# Mutating a minibinder against a GYD domain-containing protein

The target was a GYD domain-containing protein from Rhodospirillaceae.

Target sequence: MSKYVFIAKYSIDAIKGMISSPQDRKDAIGKLLSAAGMSMTDCFFSPSSARVVLIAEGPAKARDALVMMIMASGSFDLDSEVIDIVDSDEFIDCMKQAGQLVSAYKAAGQ

Starting minibinder: SLSKEELKEKEEEEEAKGLLKAFFEAMGIDDPEKEKEAAKIFLRMMRFLEEKGFDNVSKKELEEEYFKIKQEVEEEAQ

Computed backbone of the complex, before any changes:
Amino acid sequence: MSKYVFIAKYSIDAIKGMISSPQDRKDAIGKLLSAAGMSMTDCFFSPSSARVVLIAEGPAKARDALVMMIMASGSFDLDSEVIDIVDSDEFIDCMKQAGQLVSAYKAAGQ
Amino acid sequence: SLSKEELKEKEEEEEAKGLLKAFFEAMGIDDPEKEKEAAKIFLRMMRFLEEKGFDNVSKKELEEEYFKIKQEVEEEAQ
Repeated sequence: MSKYVFIAKYSIDAIKGMISSPQDRKDAIGKLLSAAGMSMTDCFFSPSSARVVLIAEGPAKARDALVMMIMASGSFDLDSEVIDIVDSDEFIDCMKQAGQLVSAYKAAGQ
Repeated sequence: SLSKEELKEKEEEEEAKGLLKAFFEAMGIDDPEKEKEAAKIFLRMMRFLEEKGFDNVSKKELEEEYFKIKQEVEEEAQ
């Protein structure tokens, strides 16, 4: 299980639809992510950039499926992103592992 | 009558259609023609990724495959 940030920019037509029928869609998006095998942590919307930002956990296949749904829908710009993320404790562990590789490289270079 | 493989493919298409309908509803998009098209594109994109692996395909290759599939689906609808 990994954690991801999905950033998707709505098309103009999608924005028009949301303006004409404004609703809180967080619960519906959460249920969709669950059906896709993901657990939503947070959902944010950026009105200034026309983006939705989803933070979710799940297997890589579920991440792939969600990216493909975003793309296949034709309702988002192709400038959408998915970014794997870790918390700060995990990041520190990654840096400790990187330090071990640096040490091994220096030793081999002698 | 449908073969075992054809029946499985039909079931996958119905699942994809249901998923895309739920996706459109969650995102606030009411466009039945787009839902139908998106389901076909989604299924073919997922099959492409199952063959290649998401991490083995660049963003550019994904976009190229998307436009190829989208054109195929549009031509089949005529």

All structures and changes in binding described here were computed, not observed in an experiment.

## Around target M69 and F76

The first design, F42->A, scored far below the starting binder in the prediction. From the binder's second helix, F42 had lain against target A65, M68 and M69. With alanine the binder could not be placed reliably, probably because a methyl group left this hydrophobic patch uncovered.

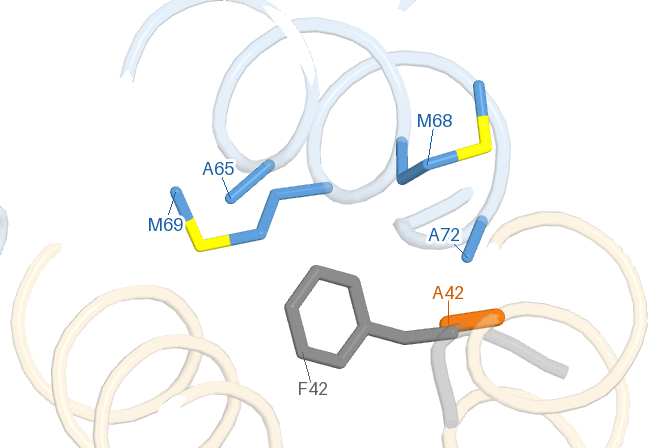
F42->A beside target A65, M68, M69 and A72, with the old side chain gray, the new one orange and target residues blue. Only one of the repeated predictions is pictured each time, with dashes for its possible hydrogen bonds; the text goes by what most predictions agree on, which may be fewer bonds.

M27->L + F67->H improved predicted binding and became the running best. In the binder's first helix, L27 kept methionine's contact with target F76 but not with I29, while in the third helix H67 met target L78 as phenylalanine had. The contacts did not explain the gain, and neither mutation was tested alone.

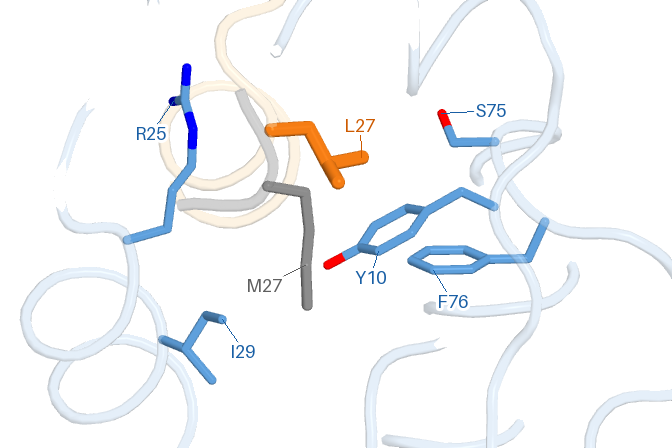
M27->L with target Y10, R25, I29, S75 and F76.

E25->D + I41->M + F42->E came out far behind in the prediction, with no dependable binding mode. Binder E25 had no lasting contact in the running best, I41 had rested on target A72, and F42 had covered A65, M68 and M69. Burying a carboxylate against methionines was a plausible cause, though the other mutations may have contributed.

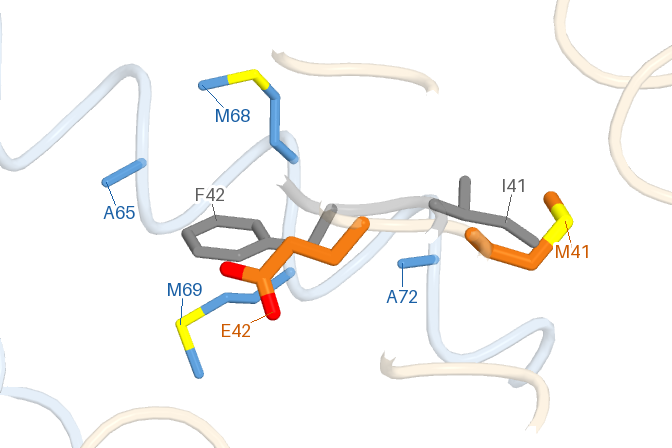
F42->E and I41->M near target A65, M68, M69 and A72.

G18->K left predicted binding essentially unchanged and was not kept. Neither glycine nor lysine at this position in the binder's first helix held a contact with the target.

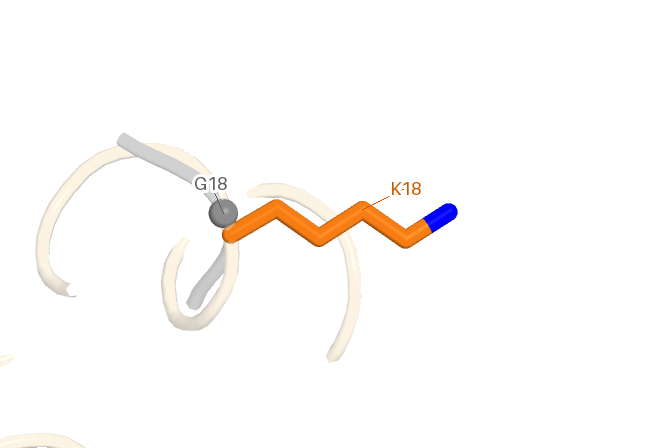
G18->K, with no target residue close enough to draw.

L20->Y + K34->L was expected to hurt binding. Binder Y20 kept leucine's contact with target M69, hydrogen-bonded to its backbone and reached S73. In the second helix, L34 only grazed S73, where lysine had held no stable contact. Meanwhile binder F42 lost target A65 and binder M45 lost M71, so the new contacts may have come at the price of a poorer fit along that helix.

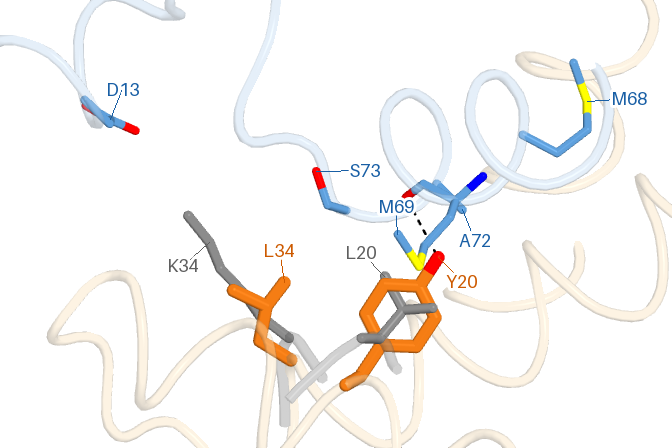
L20->Y and K34->L with target D13, M68, M69, A72 and S73.

F23->L scored level with the running best in the prediction and was set aside. From the binder's first helix, F23 had sat among target L32, M69, I70, S73 and F76. Leucine lost I70 and F76 here, while binder L20 picked up S73. The pocket apparently did not require an aromatic ring.

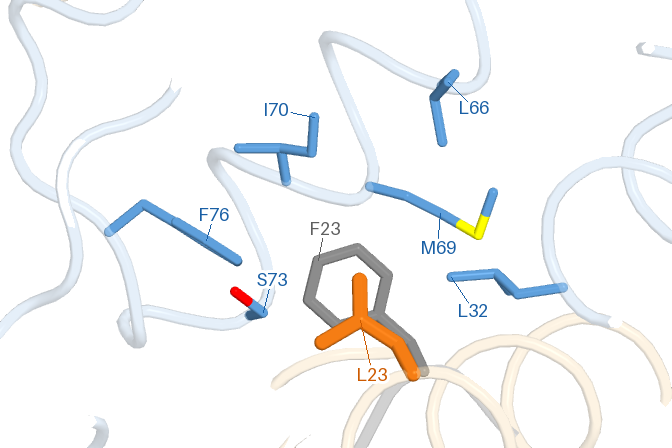
F23->L among target L32, L66, M69, I70, S73 and F76.

## Toward target D64, S73 and L78

With E50->A + F54->V, predicted binding was greatly reduced and the binder's placement became uncertain. Binder E50 had made no persistent contact, while F54, in the loop after the second helix, had leaned on target R63, D64 and V82. Either mutation might have unsettled the binder around this loop, but the pair could not be separated.

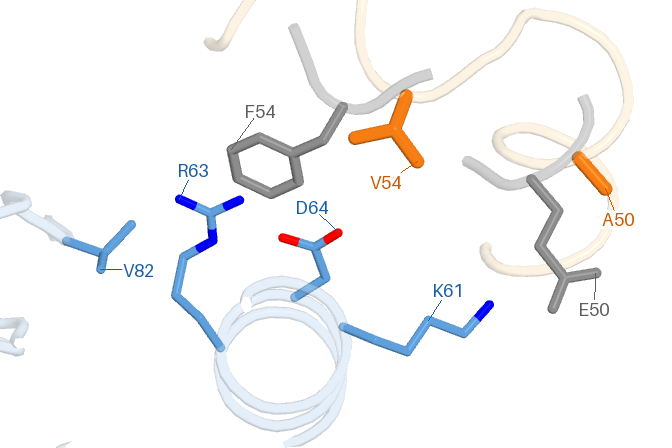
F54->V and E50->A, laid onto the earlier design's pose, near target K61, R63, D64 and V82.

The prediction put A22->P + A38->F far behind, without a credible docked arrangement. Binder A22 had just brushed target L32, and A38 had brushed A72 and S73. Proline could have disrupted the first helix, and phenylalanine could have crowded the narrow gap between the second helix and the target.

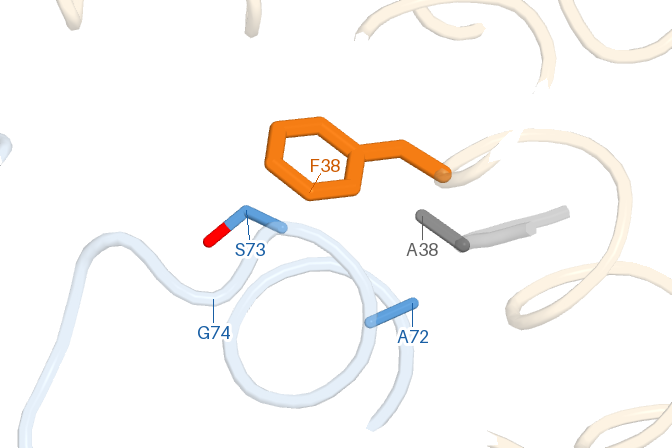
A38->F facing target A72, S73 and G74.

E63->I came out ahead in the prediction and became the running best. Both side chains reached target L78 from the binder's third helix. The partner was the same, so the gain probably came from offering that leucine a hydrocarbon surface in place of an acid.

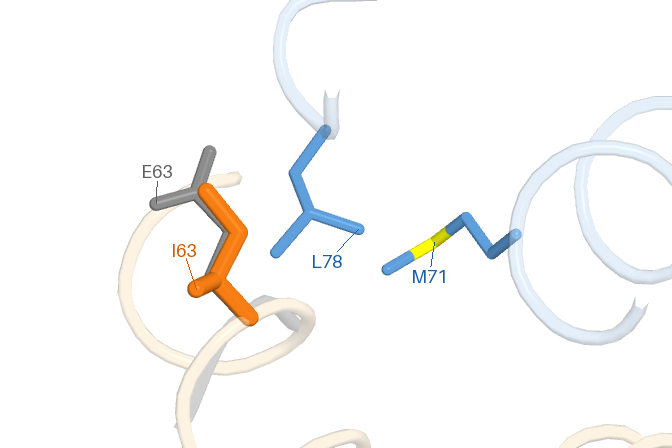
E63->I beside target M71 and L78.

## The target's L32 pocket and nearby loops

F23->H sharply reduced predicted binding. Binder H23 hydrogen-bonded to target S75 and still touched F76, but gave up L32, M69, I70 and S73. Its neighbors shifted too: binder L19 reached M69, L20 reached S73, and L27 traded F76 for A14. Since leucine had been tolerated, the likely problem was the polar ring, whose hydrogen bond did not repay the lost hydrophobic burial.

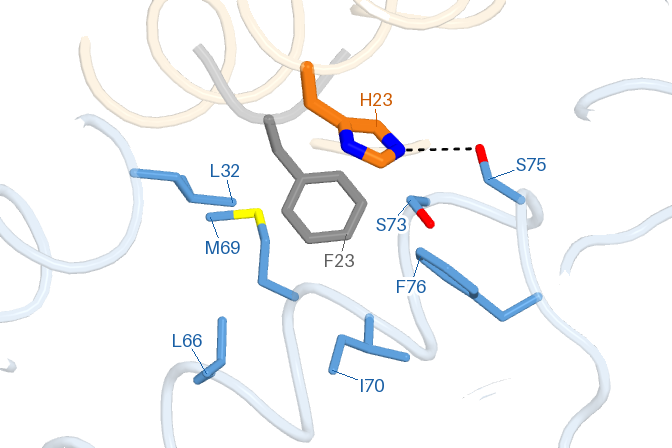
F23->H with target L32, L66, M69, I70, S73, S75 and F76.

F24->H + G28->D + I41->N scored far below the running best, and the predicted complex was unreliable. Binder F24 had covered target S73, I41 had covered A72, and the loop residue G28 had skimmed R25. Polar groups over the target helix, or the loss of a flexible glycine, could each have been responsible.

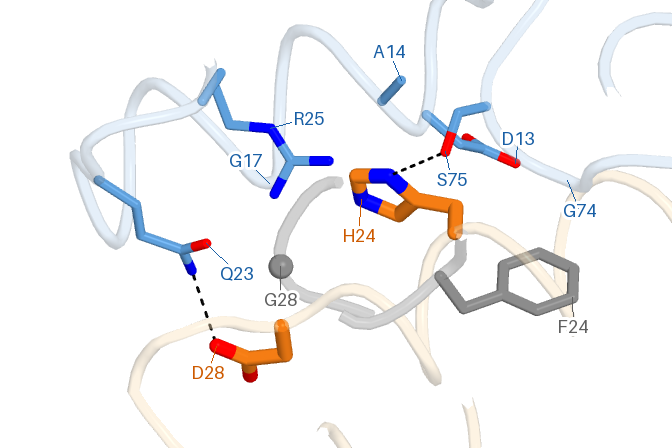
F24->H and G28->D near target D13, A14, G17, Q23, R25, G74 and S75.

L7->Q made no real difference to predicted binding and was not carried forward. Early in the binder's first helix, neither side chain engaged the target.

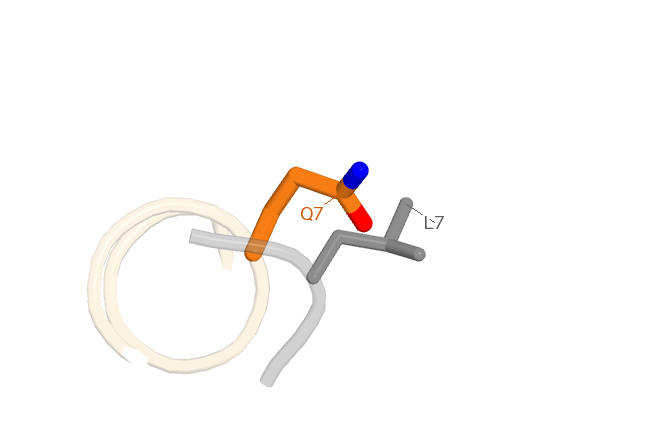
L7->Q, with no target residue within drawing range.

K59->M was expected to hurt badly. From the binder's third helix, K59 had formed a salt bridge with target D79 and a hydrogen bond to the S80 backbone. Methionine, similar in length but lacking the charged amine, held no contact. Binder F54 also lost target R63 and binder I63 lost L78, suggesting that the lysine had secured this whole edge.

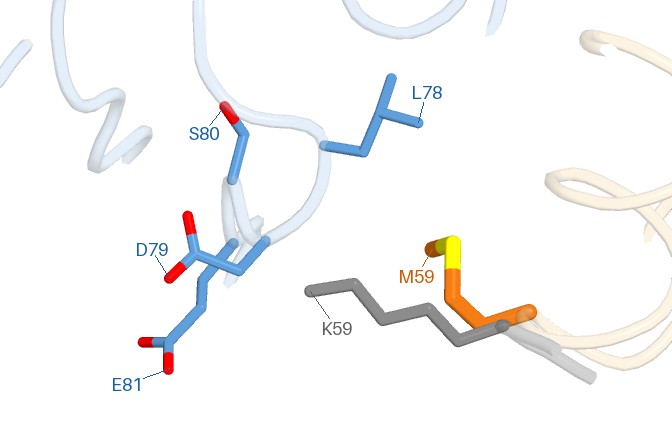
K59->M beside target L78, D79, S80 and E81.

## Along the target helix from D64 to S73

F23->L + F42->A fell far behind in the prediction. Binder L23 kept all of phenylalanine's partners this time, but A42 retained only target M69, losing A65 and M68. New contacts from binder L19 to A36 and M69, and from L20 to S73, did not compensate. The earlier single mutations pointed to F42->A as the cause.

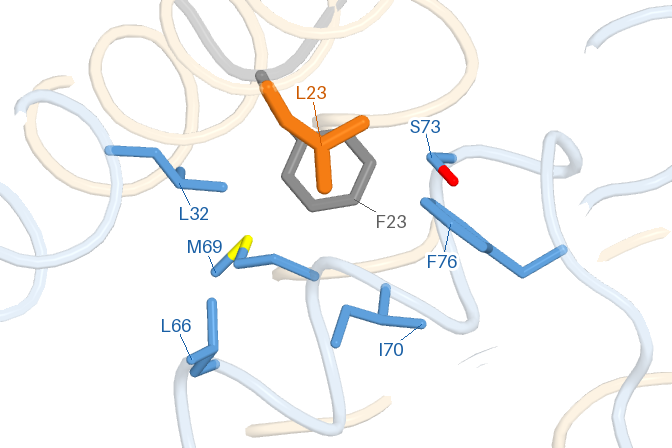
F23->L with target L32, L66, M69, I70, S73 and F76.

F54->S scored above the running best in the prediction and replaced it. The ring had lain against target R63 and D64, whereas binder S54 hydrogen-bonded to D64, and binder L49 gained contact with that aspartate too. A small hydroxyl seemed to suit this charged rim better than a hydrophobic group. Valine could not have made that bond, though its earlier result remained entangled with E50->A.

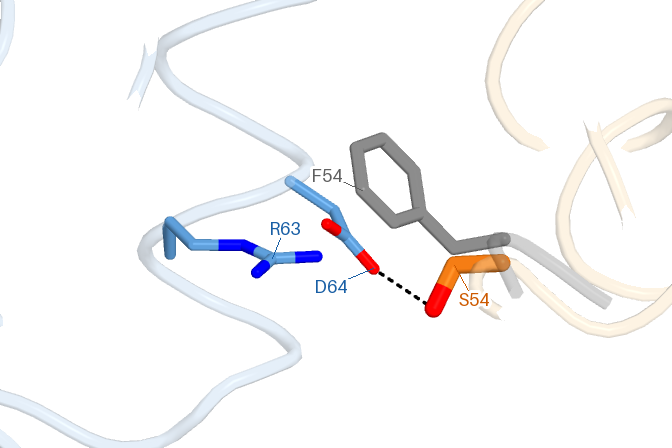
F54->S next to target R63 and D64.

F42->A, now made on the new running best, greatly reduced predicted binding again. In place of the ring's contacts with target A65, M68 and M69, alanine only grazed M68 and A72. Binder L19 reached A36 and M69 and F23 reached L66, while L27 lost Y10. The gains made elsewhere had apparently not made the ring dispensable.

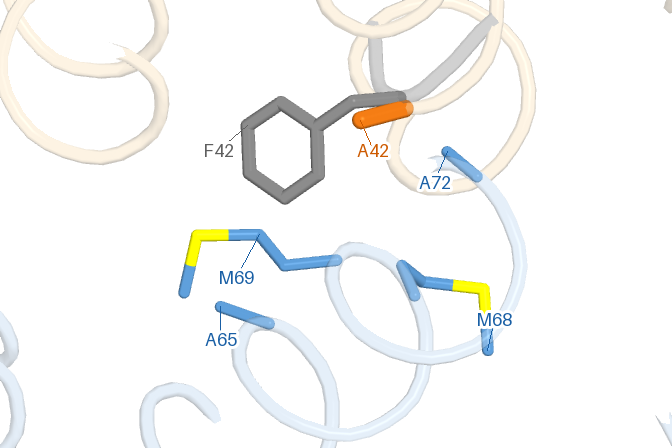
F42->A facing target A65, M68, M69 and A72.

G18->K + L20->G + F23->L improved predicted binding and became the running best. Binder K18 stayed clear of the target, L23 filled the same pocket as phenylalanine, and G20 kept only a trace of leucine's contact with target M69. Binder L19 now lay against A36, A65 and M69. G18->K and F23->L had each been neutral in earlier backgrounds, so trimming position 20 may have let the helix settle differently, but L20->G was never tested alone.

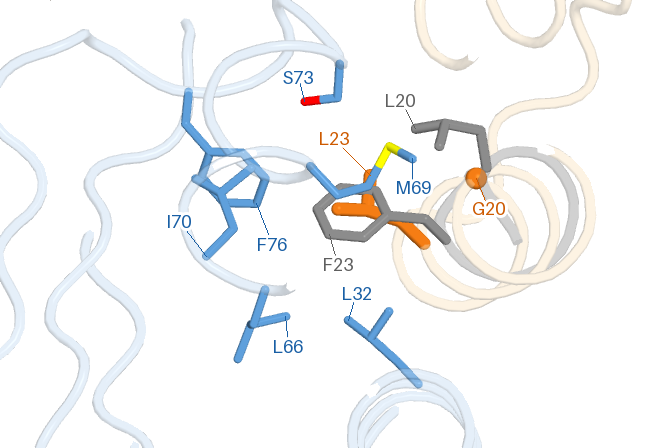
F23->L and L20->G with target L32, L66, M69, I70, S73 and F76.

## The whole interface

That design was the best overall and came out far ahead of the start in the prediction, with a confidently modelled interface. It carried G18->K + L20->G + F23->L + M27->L + F54->S + E63->I + F67->H.

Final sequence: SLSKEELKEKEEEEEAKKLGKALFEALGIDDPEKEKEAAKIFLRMMRFLEEKGSDNVSKKELIEEYHKIKQEVEEEAQ

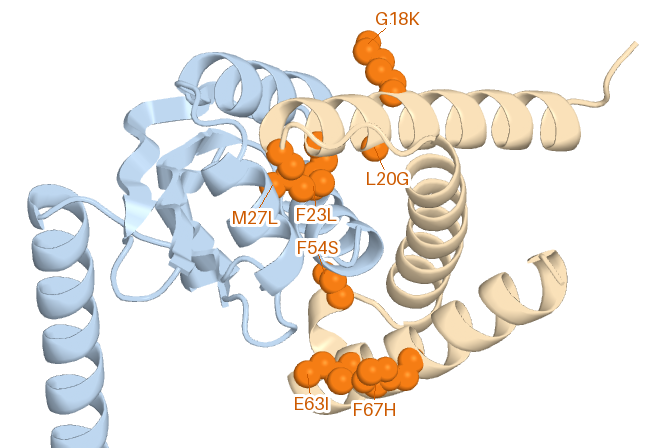
The final complex, with the target pale blue, the binder pale orange and side chains differing from the start as orange spheres.

The predictions favored a hydrophobic core over the target helix from A65 to S73. Binder position 42 wanted a large nonpolar side chain such as phenylalanine against A65, M68 and M69, flanked by I41, M45, M46 and L49. Position 23 accepted leucine or phenylalanine among target L32, M69, I70, S73 and F76, with binder L19, F24 and L27 extending the cover. Target L78 preferred isoleucine to glutamate at binder position 63, alongside Y66.

At the rim, the predictions favored matched polar groups: serine at binder position 54 for target D64, and lysine at 59 for the L78 to S80 loop, where it made backbone hydrogen bonds in the final model. They argued against shrinking F42, putting histidine at 23 or removing the amine at 59. With less certainty, since these came in combinations, they also disfavored polar replacements at 24, 41 and 42, bulky rings at 20 and 38, and proline within the first helix.